Researcher: A helical surface that mixes charged and hydrophobic side chains poses a chemical problem: a binder must cover the greasy parts without stranding the charges away from water. Our target, the HTH-type transcriptional regulator yhjB from Alphaproteobacteria, has such a surface, and our binder is a nanobody.

Target: MLDQVVESWHHPVELHPVMPKPVAGLTVSQERVALLTERQKDVMRMLADGLINKQIAHRLDISVATVKTHIAAAVRRMRAKNRIHAVAMLIRAEGGC

Starting design: EVQLVESGGGVVQPGGSLRLSCAASGFTSSTNYWYWYRQAAGIERELIARIISPSFIYYVDSVKGRFTISRDNSENTMYLQMNSLRAEDTGLYYCAKLEIDEDGIRLTKIWGQGTLVTVSS

The two are predicted to dock like this:
């Protein structure tokens, strides 16, 4: 059975301002991701995997409230418009696009 | 046309080993996020491993120490080495890749067709 499943998220076409200037050798996304803690990056990666907050909390053995706190902090530190935008920035920084 | 093709599934006794392959073609720009999922009868598809780079690998607890995910960039192929197989590992194994569309920041997961692994006692 050939099964290509397309899941898509929509984000306003307007991206955050591209500049400030990157640090030498880093994109804007890489600079912003560098502001995150390792736990915040882990949470963002799990969101990219398609997990909901409850599943993330279970995997990390922490509360759902703590997961929400990590997401909110990551969104703020990255100056992302929302959590979808933050995840996209992480994927660009780590995934090579 | 982007395509993922899994291979290497089969029937094996408990304690045995299999090596799955996932060959990617048609990708002109995609992320380095590669996944293995499995699906047993009557259960939702479960993420079992993800590789972004050799330094950033995730395994679900039930396969840690038994399964090894890897990638060969020169062949655009991902592998899953499955050792110490158990009856509960029986299922359809899918690979997937995550893509991002610059126009509107859309996240898309591209799936293969799956390869069947049967662990029978």
């Amino acid at each position: 059975m050939l099964d290509q499943v397309v899941e898509s998220w929509h984000h306003p076409v307007e991206l955050h301002p591209v500049m400030p200037k990157p640090v030498a050798g880093l994109t804007v996304s890489q600079e912003r991701v560098a502001l995150l803690t390792e736990r915040q990056k882990d949470v963002m990666r799990m969101l990219a995997d398609g997990l909901i907050n409850k599943q993330i909390a279970h995997r990390l053995d922490i509360s759902v409230a703590t997961v929400k706190t990590h997401i909110a902090a990551a969104v703020r530190r990255m100056r992302a418009k929302n959590r979808i935008h933050a995840v996209a920035m992480l994927i660009r920084a780590e995934g090579g696009c | 046309e982007v395509q993922l093709v899994e291979s290497g599934g089969g029937v094996v006794q408990p304690g045995g080993s299999l090596r799955l392959s996932c060959a990617a073609s048609g990708f002109t720009s995609s992320t380095n996020y590669w996944y293995w999922y499995r699906q047993a009868a009557g259960i939702e598809r479960e993420l079992i491993a993800r590789i972004i780079s050799p330094s950033f690998i995730y395994y679900v607890d039930s396969v840690k120490g038994r399964f090894t995910i890897s990638r060969d960039n020169s062949e655009n192929t991902m592998y899953l080495q499955m050792n110490s197989l158990r009856a509960e590992d029986t299922g359809l194994y899918y690979c997937a890749k995550l893509e991002i569309d610059e126009d509107g920041i859309r996240l898309t997961k591209i799936w293969g067709q799956g390869t069947l692994v049967t662990v029978s006692s």

Modeller: Every structure and outcome here is computed, and none is measured. Residues are numbered sequentially along each chain, with no antibody numbering scheme.

Researcher: The first mutant changes the binder's Lys109 to Val, in CDR3. The starting design has no reliable pose from which to read the lysine's contacts. Would this likely compromise the hold on the target?

Modeller: Yes, the predicted hold weakens, so Lys109 stays. The mutant cannot be placed reliably either, leaving no contacts to explain why.

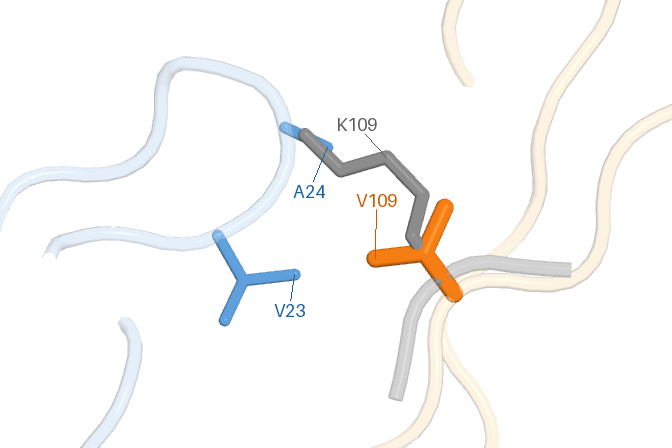
Lys109 to Val near target Val23 and Ala24, with the old binder laid onto the new pose, the old side chain gray, the new one orange and target residues blue. In every panel, a dashed line is a polar contact in that particular model; the description keeps to bonds found in a majority of the models.

Researcher: Does Gly104 to Thr, also in CDR3 and with its contacts equally uncertain, hurt or help?

Modeller: It helps predicted binding, and this mutant becomes the running best. Thr104 makes no consistent contact with the target, so any effect may be indirect, perhaps through restricting a loop that glycine leaves flexible.

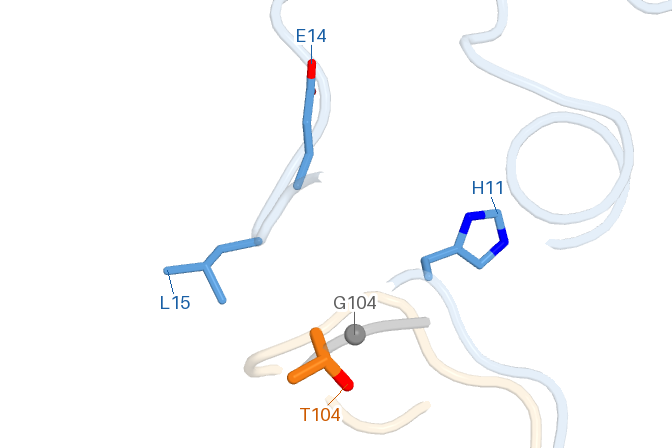
Gly104 to Thr, with target His11, Glu14 and Leu15.

Researcher: In CDR2, Phe56 rests against the target's Arg45. What verdict would you give Phe56 to His?

Modeller: Favourable; modelled binding goes up, and the edit is carried forward. His56 still lies against Arg45 and also hydrogen-bonds to it, probably benefiting from a ring that is both flat and polar. The pose shifts too: binder Ile52 meets Arg45, while binder Tyr37 loses a hydrogen bond to the backbone of target Asp49.

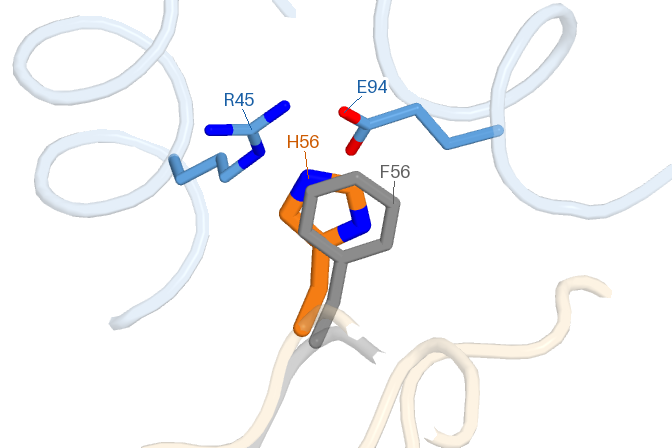
Phe56 to His, with target Arg45 and Glu94.

Researcher: Ile105 in CDR3 only grazes the target's Ile84, Ala88 and Arg92. Does Ile105 to Leu gain or lose affinity against the running best?

Modeller: Neither; predicted affinity is about the same, so Ile105 stays. In a shifted pose, leucine settles against target His85 and Ala88, but binder Leu98 leaves target Ala48 and binder Ile100 leaves target Ile91. The gains and losses plausibly cancel.

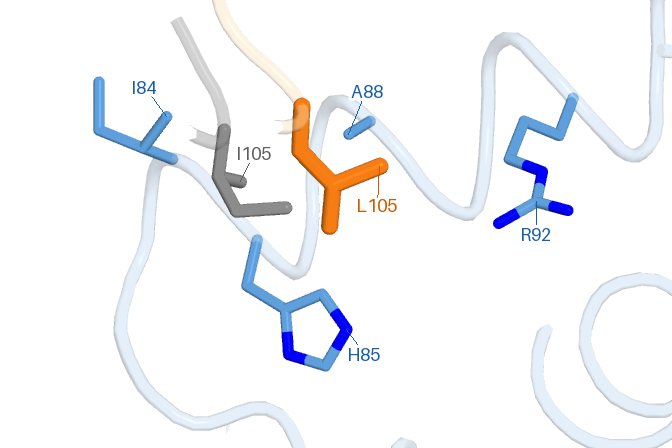
Ile105 to Leu, with target Ile84, His85, Ala88 and Arg92.

Researcher: Two CDR3 edits come together, Leu98 to Phe and Thr104 to Val. Leu98 contacts the target's Ala48 and Ile91, while Thr104 has no regular partner. Does the pair hurt binding?

Modeller: No, it is predicted to help, and both edits join the running best. Phe98 touches the same two residues, Val104 has no lasting contact, and binder Tyr33 gains packing against target Glu94. The larger ring may cover the hydrophobic patch better, but neither edit can be credited alone.

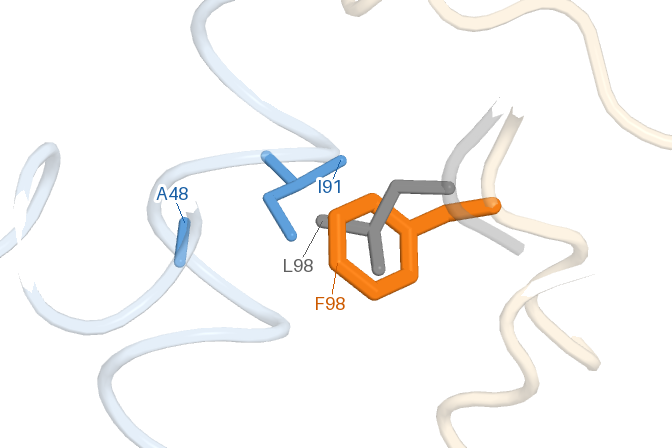
Leu98 to Phe, with target Ala48 and Ile91.

Researcher: Arg50 in CDR2 forms a salt bridge with the target's Asp49. How do you rate Arg50 to Ser?

Modeller: Most likely very harmful to predicted binding, so Arg50 stays. The mutant has no dependable pose. Serine is short and neutral, which suggests that the target's carboxylate loses an important partner.

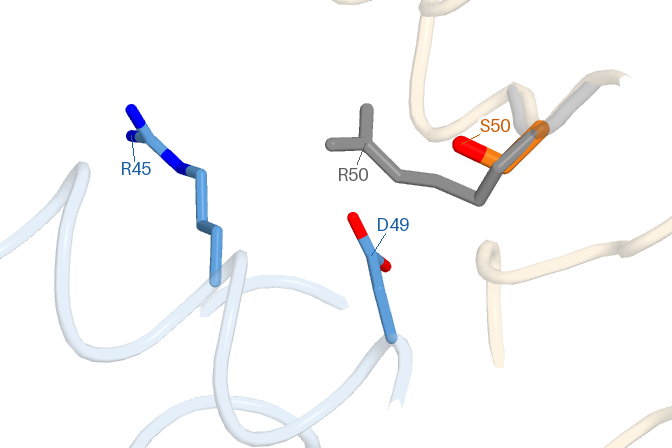
Arg50 to Ser, laid onto the earlier design's pose, with target Arg45 and Asp49.

Researcher: Asp101 in CDR3 just brushes the target's Arg92. Would Asp101 to Asn compromise the hold?

Modeller: Unlikely; the modelled hold stays about the same, and the edit is not kept. Asparagine also just brushes Arg92, although binder Glu102 gains a backbone hydrogen bond to that arginine. The charge at 101 seems to contribute little.

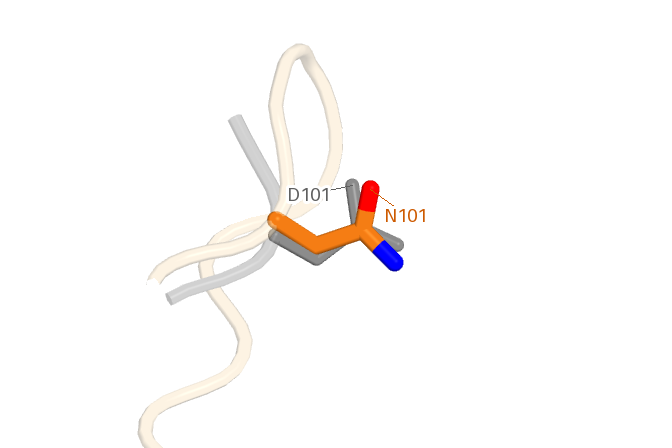
Asp101 to Asn, with no target residue close enough to be drawn.

Researcher: The binder's His56 both packs against and hydrogen-bonds to target Arg45. Does His56 to Asp hurt or help?

Modeller: It hurts predicted binding, and histidine stays. Aspartate forms a salt bridge with Arg45, but the packing disappears and the pose moves. Opposite charge apparently does not make up for the ring, perhaps because a carboxylate is costly to draw out of water.

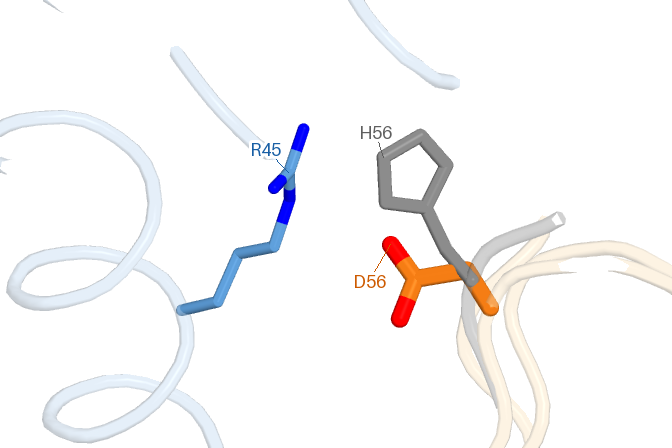
His56 to Asp, with target Arg45.

Researcher: Tyr35 in CDR1 hydrogen-bonds to the backbone of target Ala48 and to Asp49, and also lies against that aspartate. What is the verdict on Tyr35 to Asn?

Modeller: Strongly unfavourable; computed binding falls far below the running best, and no reliable pose remains. Asparagine can form hydrogen bonds, but it lacks the ring and probably cannot reach the same partners.

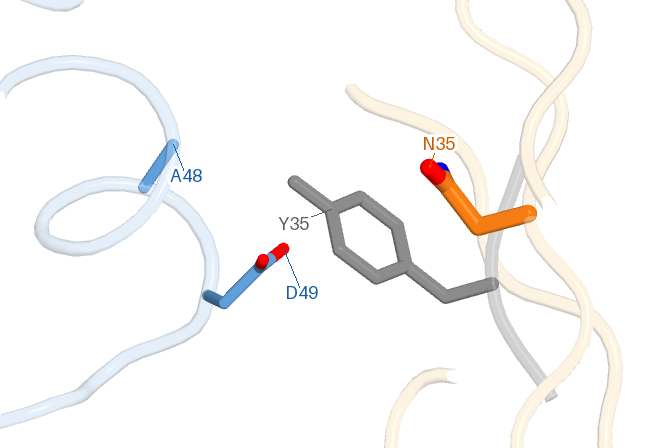
Tyr35 to Asn, with target Ala48 and Asp49.

Researcher: Does Tyr35 to Phe, at that same binder position facing target Ala48 and Asp49, gain or lose affinity?

Modeller: It loses predicted affinity, so tyrosine stays. Phenylalanine still rests on Asp49 in a shifted pose, but both hydrogen bonds are gone. The edit removes only the hydroxyl, which implies that this group matters. The loss is milder than with asparagine, so the ring probably counts too.

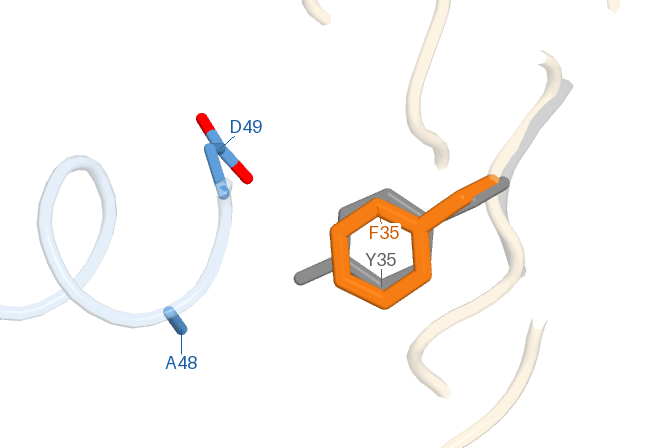
Tyr35 to Phe, with target Ala48 and Asp49.

Researcher: Tyr33 in CDR1 lies across the target's Ala48, Ile91 and Glu94, and hydrogen-bonds to the glutamate. Does Tyr33 to Val hurt binding?

Modeller: Yes, predicted binding drops sharply, and the edit is discarded. Valine keeps only the Ile91 contact. As the pose shifts, binder Asn32 loses its hydrogen bond to the backbone of target Glu94, and binder Tyr35 loses its bond to target Asp49. Binder Lys109 gains one to the backbone of target Ala48, apparently too little in exchange. The large side chain may help keep its neighbours aligned.

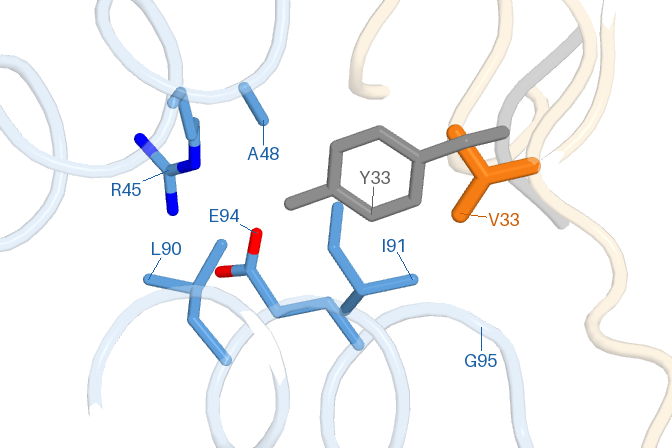
Tyr33 to Val, with target Arg45, Ala48, Leu90, Ile91, Glu94 and Gly95.

Researcher: How do you rate Arg50 to Tyr, at the binder position that pairs with target Asp49?

Modeller: Very harmful, the prediction suggests, and Arg50 remains. Again the binder cannot be placed with confidence. A large neutral residue fails as a small one does, which points to a need for positive charge with sufficient reach.

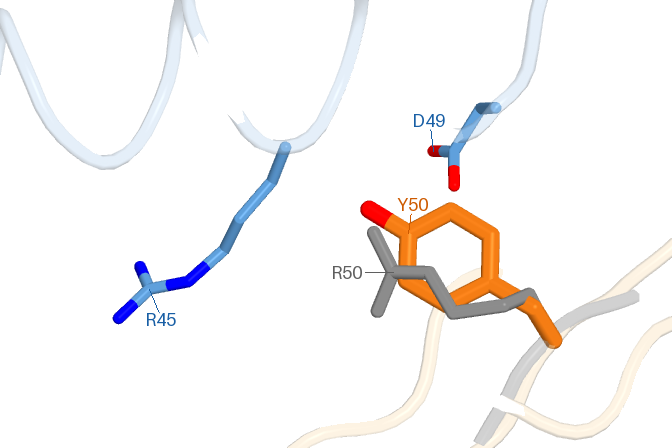
Arg50 to Tyr, laid onto the earlier design's pose, with target Arg45 and Asp49.

Researcher: Back at binder Tyr35, with its hydrogen bonds to target Ala48 and Asp49, would Tyr35 to Leu compromise the hold?

Modeller: Yes, the expected hold is far weaker, and the running best stands. Leucine hardly reaches Asp49. In the altered pose, binder Tyr33 trades packing on target Glu94 for Leu90, binder Leu107 leaves target Val87, and binder Glu102 gains packing and a salt bridge with target Arg92. Hydrophobic bulk seems a poor substitute for a ring tipped with a hydroxyl.

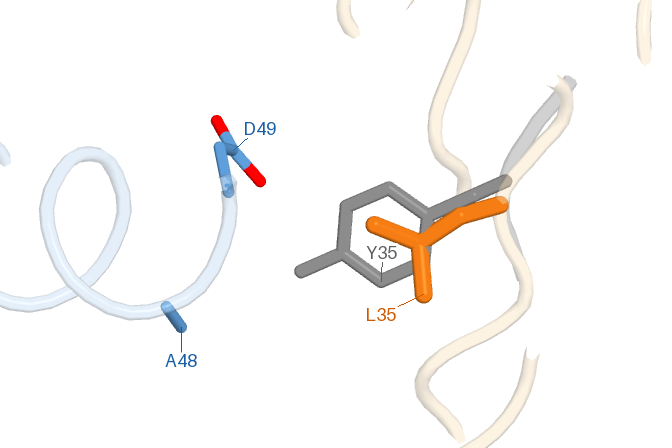
Tyr35 to Leu, with target Ala48 and Asp49.

Researcher: Where binder Tyr33 spans target Ala48, Ile91 and Glu94, does Tyr33 to Arg gain or lose affinity?

Modeller: It loses modelled affinity, though less than valine does, and is not kept. Arginine retains the Ile91 contact, forms salt bridges with target Asp49 and Glu94, and hydrogen-bonds to the backbone of target Arg45. However, the pose shifts, and neither it nor binder Phe98 packs against Ala48. Covering that hydrophobic spot may be worth more than the added charge pairs.

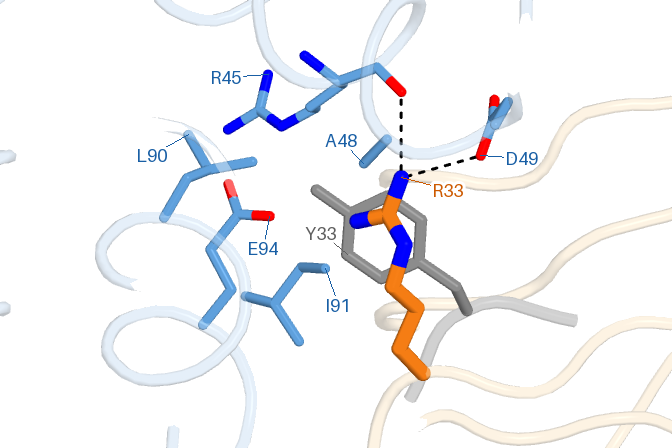
Tyr33 to Arg, with target Arg45, Ala48, Asp49, Leu90, Ile91 and Glu94.

Researcher: Take His56 to Ala together with Ile100 to Gln. The CDR2 histidine engages target Arg45, and the CDR3 isoleucine lies against target Ile91 and Arg92. Does the pair hurt or help?

Modeller: It greatly hurts predicted binding, so neither edit is kept. Ala56 has no persistent contact. Gln100 still touches Arg92 and hydrogen-bonds to the backbone of target Ala88, but loses Ile91. The pose shifts, and binder Leu107 leaves target Val87. Lost packing at either edited site could be responsible, and this mutant cannot separate them.

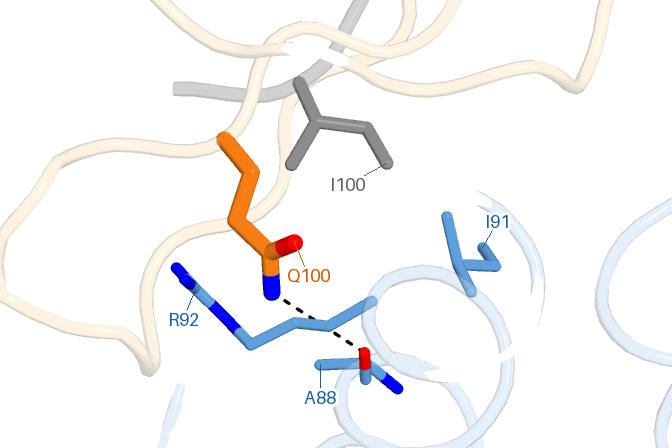
Ile100 to Gln, with target Ala88, Ile91 and Arg92.

Researcher: What verdict would you give the binder's Ile100 to Val, starting from those same contacts with target Ile91 and Arg92?

Modeller: Favourable; predicted binding goes up, making this the running best. Valine keeps both contacts, and the pose adjusts so that binder Val104 meets target Ala88, Met89 and Arg92. Binder Ile105 and Leu107 give up target His85 and Val87, respectively. Removing one carbon may let the loop settle more snugly against the helix.

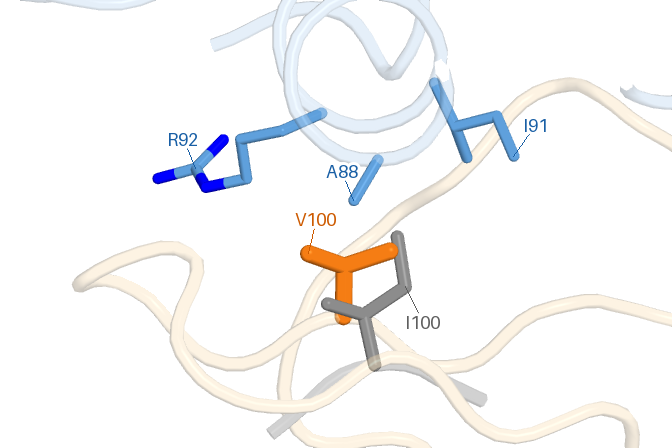
Ile100 to Val, with target Ala88, Ile91 and Arg92.

Researcher: Which design ranks highest overall?

Modeller: That one, which differs from the start by Phe56 to His, Leu98 to Phe, Ile100 to Val and Gly104 to Val. Its predicted binding is far better than the starting design's, with moderate confidence in the interface.

Final design: EVQLVESGGGVVQPGGSLRLSCAASGFTSSTNYWYWYRQAAGIERELIARIISPSHIYYVDSVKGRFTISRDNSENTMYLQMNSLRAEDTGLYYCAKFEVDEDVIRLTKIWGQGTLVTVSS

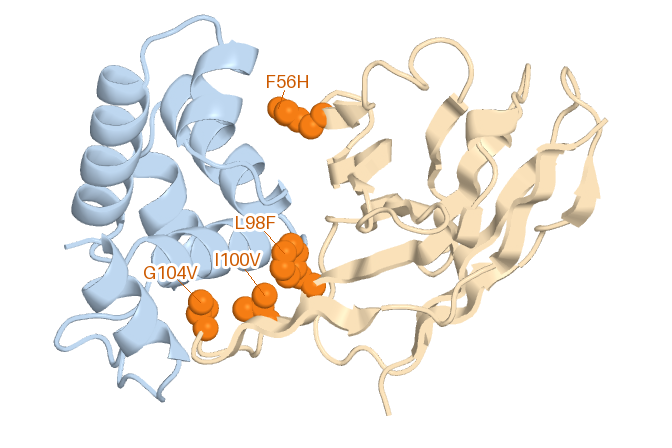
The whole final complex, with the target pale blue, the binder pale orange and the side chains that differ from the start as orange spheres.

Researcher: What does this target want from a binder?

Modeller: The predictions favour specific polar partners for target Asp49: a long, positive arginine at binder position 50, and tyrosine at 35 with both ring and hydroxyl. They favour another tyrosine at 33, spanning target Ala48, Ile91 and Glu94, and a polar ring, histidine, at 56 against target Arg45. In the best design, the binder's Phe98, Val100, Val104 and Leu107 supply hydrophobic cover around target Ala48, Ala88 and Ile91, with valine preferred to isoleucine at 100.

The predictions argue against neutralising position 50, replacing either tyrosine, or trading a well-packed ring at 33 or 56 for a charged side chain, even when it forms a salt bridge.